# Mutations in a minibinder against a bacterial DUF493 domain-containing protein

Target, DUF493 domain-containing protein: MNDQLSALEQVWADYPFPSPYIIKVIARAETESLSTRLLAAAAQVLGEIDVSQACIGQRRSSQGKYLSLTFELTVHSVAQIKALYQSLGRQPGVLMVM

Starting binder: QSIIEEAIEYLLGPEQTKEVIRRFKDALDFIEEELKGKEFNKRELAIFLVYNFLQNNGFSIKKDSEEIRKLIEKLAQ

All structures and binding outcomes were predicted, and none was measured.

## Leu45 to Met, Phe48 to Tyr, Lys74 to Met

In the binder's third helix, Leu45 rested on target Leu8 and Tyr85, and Phe48 on target Gln86; Lys74 had no stable contact. Predicted engagement was essentially unchanged, so the starting design remained the current lead. Met45 added target Trp12 and Met74 reached target Met1 and Leu5, while Tyr48 only grazed the surface. These changes may have offset one another.

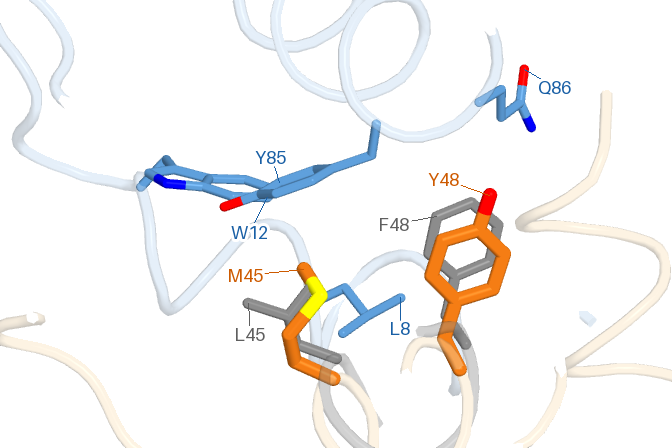
Leu45 to Met and Phe48 to Tyr near target Leu8, Trp12, Tyr85 and Gln86, with old side chains gray, new ones orange and target residues blue. Each close-up shows one of several predicted models, with close polar atoms joined by dashes; the discussion ignores those that don't recur across predictions.

## Asp26 to Arg, Phe40 to Tyr, Lys74 to Arg

Binder Asp26, in the second helix, formed a salt bridge with target Lys65; Phe40 and Lys74 lacked lasting contacts. Modelled binding deteriorated sharply. No reliable pose emerged. Repulsion between Arg26 and target Lys65 was plausible, although that mutation was not isolated.

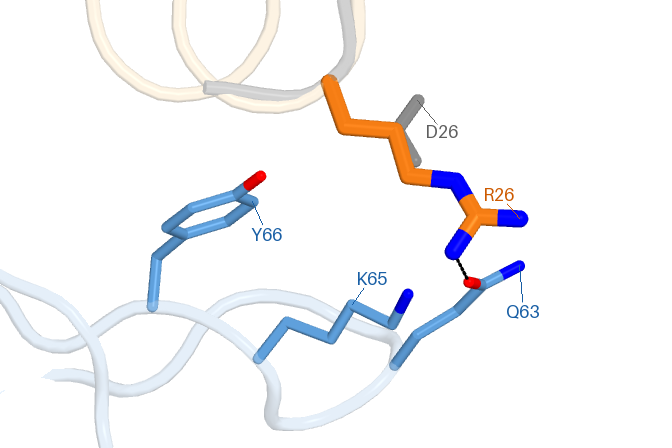
Asp26 to Arg near target Gln63, Lys65 and Tyr66.

## Gly37 to Glu

Gly37, late in the binder's second helix, made no steady contact. The mutation brought a predicted gain in complex formation, and the variant became the current lead. Glu37 formed a salt bridge with target Arg59, while binder Glu33 lost its own. An acid probably suited this basic patch, and replacing flexible glycine may also have steadied the helix.

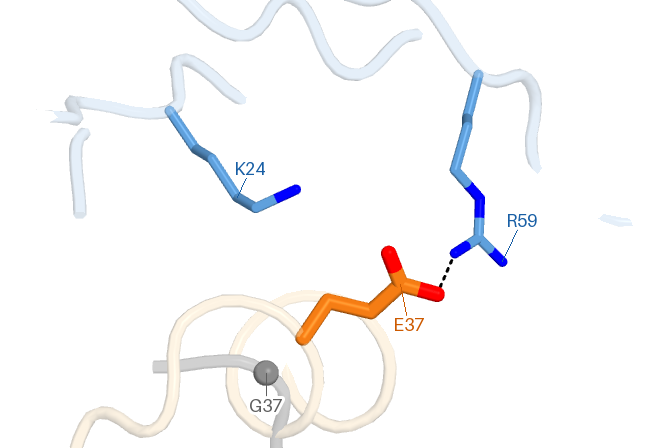
Gly37 to Glu near target Lys24 and Arg59.

## Phe30 to Ile, Glu44 to Arg, Ser65 to Leu

Binder Phe30 lay against the target's sheet and adjoining loop, including Ile26, Tyr66 and Leu67. Glu44 touched target Leu8 and Val11, and Ser65 touched target Gln4. Carrying these mutations, the binder was predicted to bind far worse than the current lead. The pose shifted: Ile30 lost target Ile26, Tyr66 and Leu67, Arg44 disengaged, and Leu65 merely brushed target Asp3. Isoleucine's branching near the backbone may have fitted poorly, but any of the mutations could have contributed.

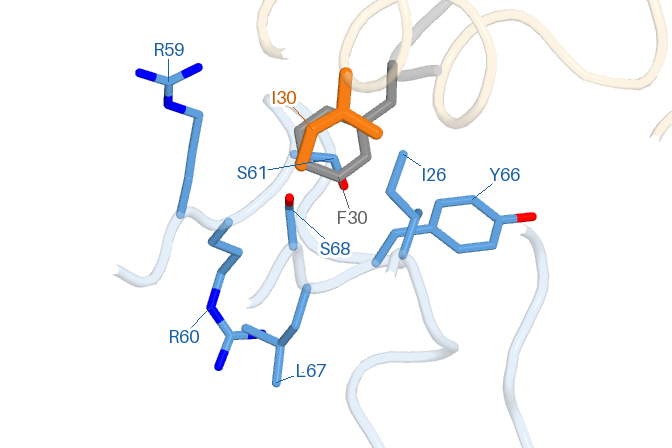
Phe30 to Ile near target Ile26, Arg59, Tyr66 and Leu67.

## Leu45 to Val, Phe48 to Thr, Phe53 to Met

Along the binder's third helix, Leu45 contacted target Leu8 and Trp12, Phe48 contacted target Leu5, Leu8 and Tyr85, and Phe53 contacted target Leu95 and Met96. Computed engagement intensified, making this variant the current lead. Val45 retained target Leu8, Thr48 retained Leu5 and Leu8, and Met53 kept its predecessor's partners. Smaller or more flexible side chains may together have let the helix seat better.

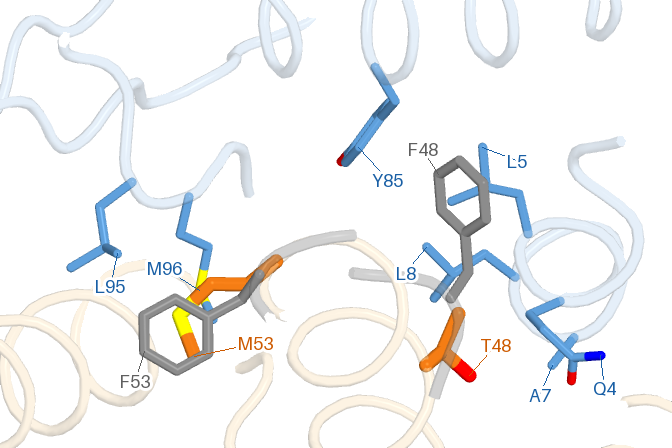
Phe48 to Thr and Phe53 to Met near target Leu5, Leu8, Tyr85, Leu95 and Met96.

## Leu49 to Met

Binder Leu49, in the third helix, sat against target Tyr85, Met96 and Met98. Predicted binding fell far below that of the current lead. Met49 kept the target methionines but lost Tyr85, and binder Val45 and Glu34 also lost packing. In this background, the longer, unbranched chain may have disturbed its neighbors.

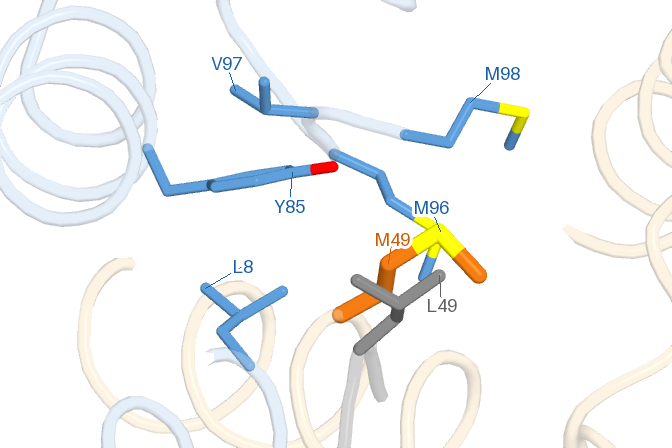
Leu49 to Met near target Tyr85, Met96 and Met98.

## Phe30 to Leu, Leu49 to Met

Binder Phe30 covered target Ile26, Arg59 to Ser61 and Tyr66 to Ser68, while Leu49 met target Tyr85, Met96 and Met98. The pair produced a loss in modelled complex formation. Leu30 preserved the ring's contacts except target Arg60, and Met49 again missed target Tyr85. The loss was milder than with Met49 alone, suggesting that Leu30 partly compensated.

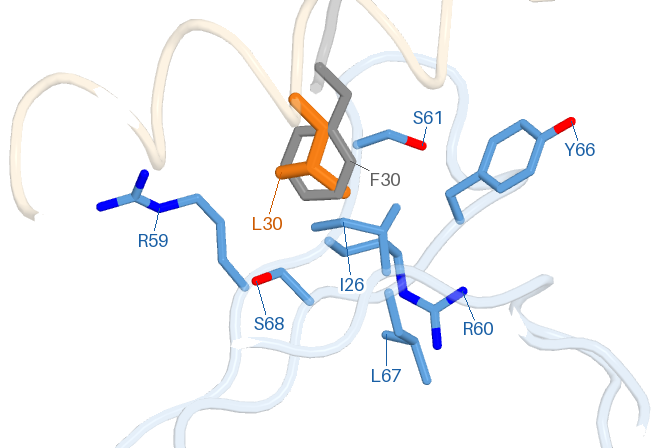
Phe30 to Leu near target Ile26, Arg59, Arg60, Tyr66 and Leu67.

## Leu35 to Phe, Glu37 to Arg

In the current lead, Leu35 touched target Met98 and Glu37 paired with target Lys24. With these mutations, the binder was expected to bind worse. Phe35 still reached target Met98, but Arg37 placed a positive charge beside target Lys24 and Arg59, and binder Glu33 lost its salt bridge. Repulsion was the likelier cause, though the added bulk was not tested separately.

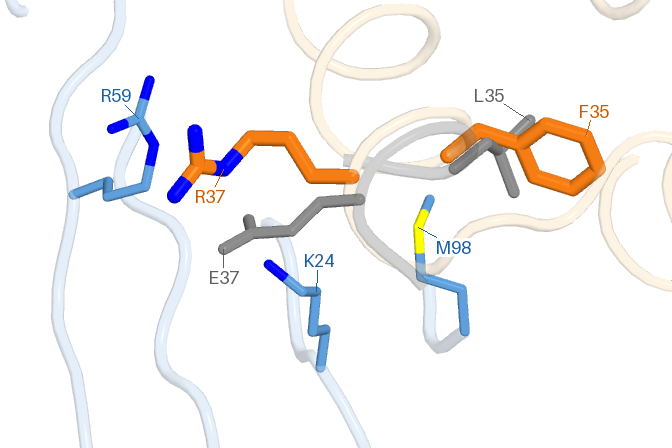
Glu37 to Arg and Leu35 to Phe near target Lys24, Arg59 and Met98.

## Lys38 to Leu

Lys38, at the end of the binder's second helix, hydrogen-bonded to the backbone of target Ile22 and Met98 and also packed against Met98. Predicted engagement waned drastically. The variant had no dependable pose. Leucine's side chain cannot donate hydrogen bonds, so the lysine's amine was probably an anchor.

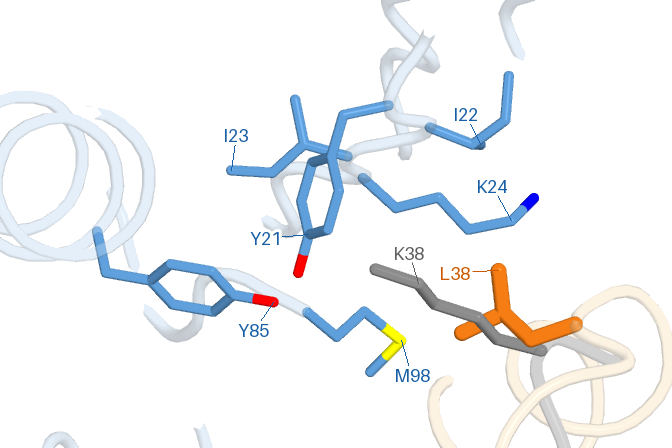
Lys38 to Leu near target Tyr21, Ile22, Tyr85 and Met98.

## Val20 to Ala, Arg22 to Asp, Leu49 to Met

Binder Val20 and Arg22 made no regular target contact, whereas Leu49 touched target Tyr85, Met96 and Met98. Computed binding deteriorated greatly. Ala20 and Asp22 stayed clear of the target, and Met49 again lacked target Tyr85. Met49 alone had caused a large loss and could have accounted for this one.

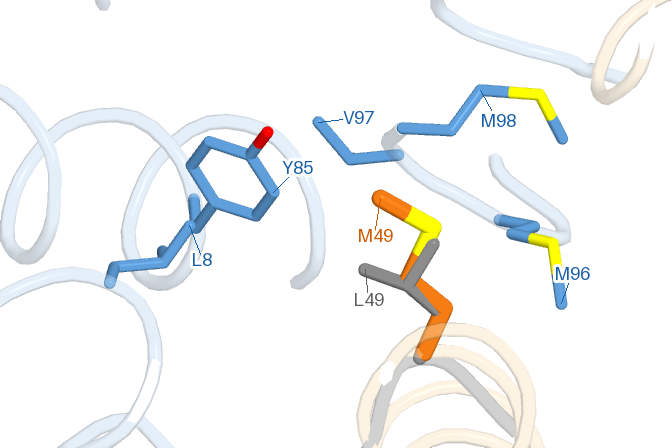
Leu49 to Met near target Leu8, Tyr85, Met96 and Met98.

## Val45 to Phe

Binder Val45 rested on Leu8 of the target's first helix. The mutation caused a large predicted loss in complex formation. Phe45 added target Tyr85, yet binder Glu34 and Phe40 both lost their packing on target Met98. The rigid ring probably crowded a site that had accommodated valine, leucine and methionine.

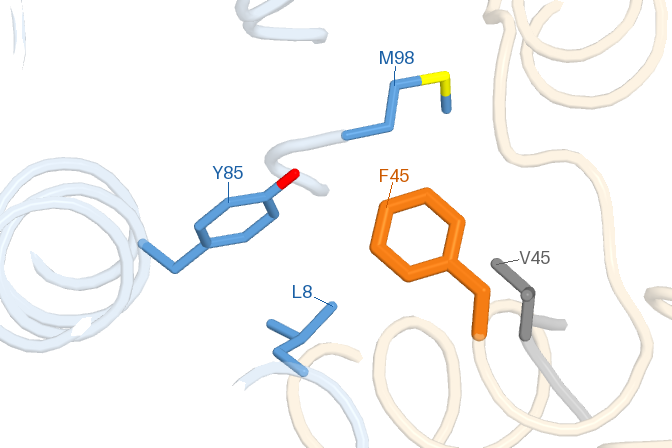
Val45 to Phe near target Leu8, Tyr85 and Met98.

## Glu33 to Arg, Met53 to Leu

Binder Glu33 formed a salt bridge with target Arg59, and Met53 lay on target Leu95 and Met96. This variant was predicted to bind far worse than the current lead. No trustworthy pose was obtained. Charge reversal opposite target Arg59 seemed the stronger explanation, but an effect of Leu53 could not be excluded.

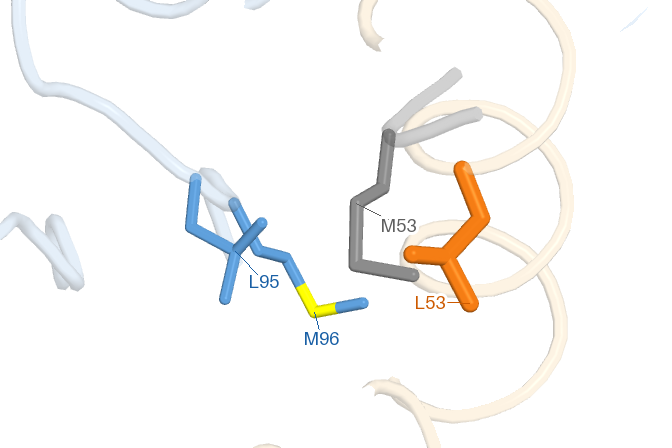
Met53 to Leu near target Leu95 and Met96, with the variant laid onto the earlier design's pose.

## Ile4 to Val, Phe30 to Leu

Ile4, in the binder's first helix, had no persistent target contact; Phe30 lay on the patch around target Ile26 and Tyr66. Modelled engagement strengthened, and the variant became the current lead. Val4 remained uninvolved, while Leu30 gave up only target Arg60. Binder Asp26 gained hydrogen bonds to the backbone of target Ser62 and Lys65, as in the earlier Leu30 variant. The smaller side chain may have let this loop approach, although Val4 could also have contributed.

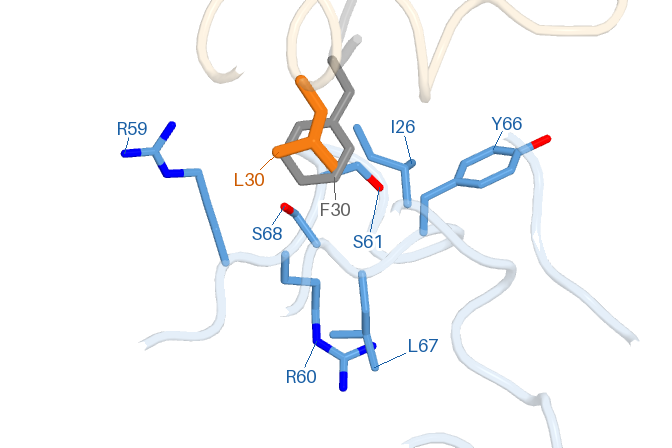
Phe30 to Leu near target Ile26, Ser61, Tyr66, Leu67 and Ser68.

## Gln1 to Met, Lys38 to Met

Binder Gln1 had no stable partner. Lys38 now hydrogen-bonded to target Tyr21 and Tyr85 as well as the backbone of Ile22 and Met98. Predicted binding dropped steeply. Met1 made no steady contact and Met38 only skimmed target Met98, suggesting that a long side chain was insufficient without the amine.

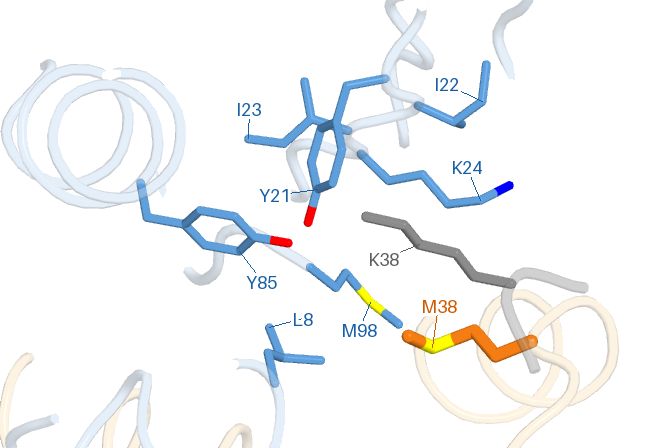
Lys38 to Met near target Tyr21, Ile22, Tyr85 and Met98.

## Leu35 to Ile, Leu49 to Met, Asn52 to Met

In the current lead, Leu35 touched target Met98, Leu49 target Met96, and Asn52 target Gln4. The mutations made little difference to computed complex formation and were not carried forward. Ile35 kept its partner, Met49 reached target Tyr85 and Met98, and Met52 lay on target Leu5, Tyr85 and Gln86. The cost of Met49 therefore appeared to depend on its surroundings.

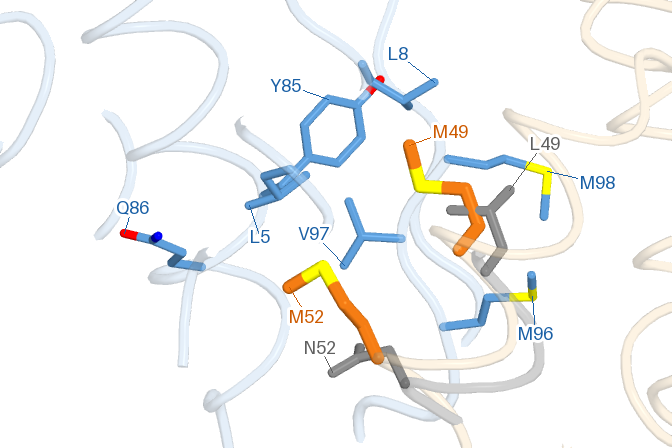
Leu49 to Met and Asn52 to Met near target Leu5, Tyr85, Gln86, Met96 and Met98.

## Leu30 to Asp, Lys38 to Met

Binder Leu30 packed around target Ile26, Tyr66 and Leu67, while Lys38 held its hydrogen-bond network. Carrying both mutations, the binder was expected to bind far worse. No credible pose was found. Placing a charge on a largely nonpolar patch may have compounded the loss of the lysine's amine.

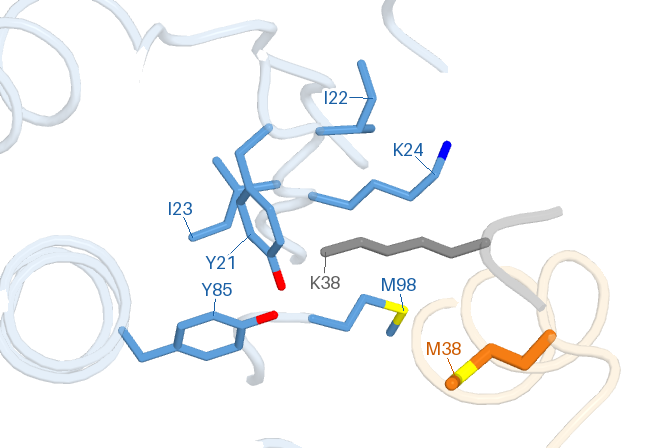
Lys38 to Met near target Tyr21, Ile22, Tyr85 and Met98, with the variant laid onto the earlier design's pose.

## Final design and target preferences

The best design combined Ile4 to Val, Phe30 to Leu, Gly37 to Glu, Leu45 to Val, Phe48 to Thr and Phe53 to Met. Its interface was confidently modelled, and its predicted binding far exceeded that of the starting design.

Final binder: QSIVEEAIEYLLGPEQTKEVIRRFKDALDLIEEELKEKEFNKREVAITLVYNMLQNNGFSIKKDSEEIRKLIEKLAQ

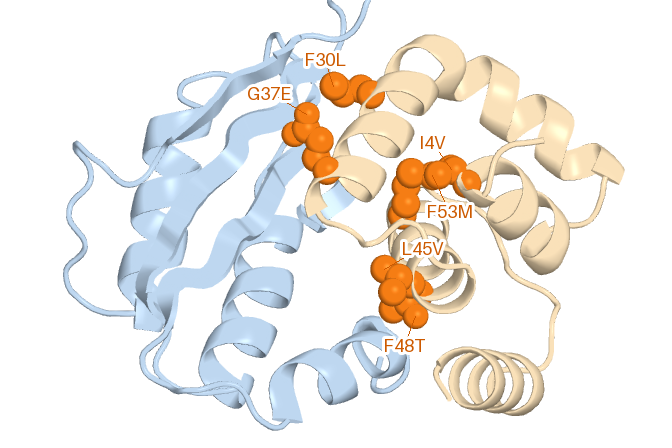
The final complex, with the target pale blue, the binder pale orange and side chains differing from the start as orange spheres.

The predictions favored a polar framework on the binder's second helix: Lys38 donating hydrogen bonds to target Tyr21, Tyr85 and nearby backbone, glutamates at 33, 34 and 37 facing the basic patch of target Lys24 and Arg59, and Asp26 bonding to the target's Ser61 to Lys65 loop.

They also favored modestly sized side chains for packing: binder Leu30 against target Ile26 and Tyr66, Ile31, Leu35, Leu49 and Met53 over target Leu95, Met96 and Met98, and Val45 and Thr48 against the target's first helix.

The clearest changes to avoid in the binder were a nonpolar residue at 38, phenylalanine at 45 and methionine at 49 on its own. Arginine at 26, 33 or 37 and isoleucine or aspartate at 30 also appeared unfavorable, though each was tested only alongside other mutations.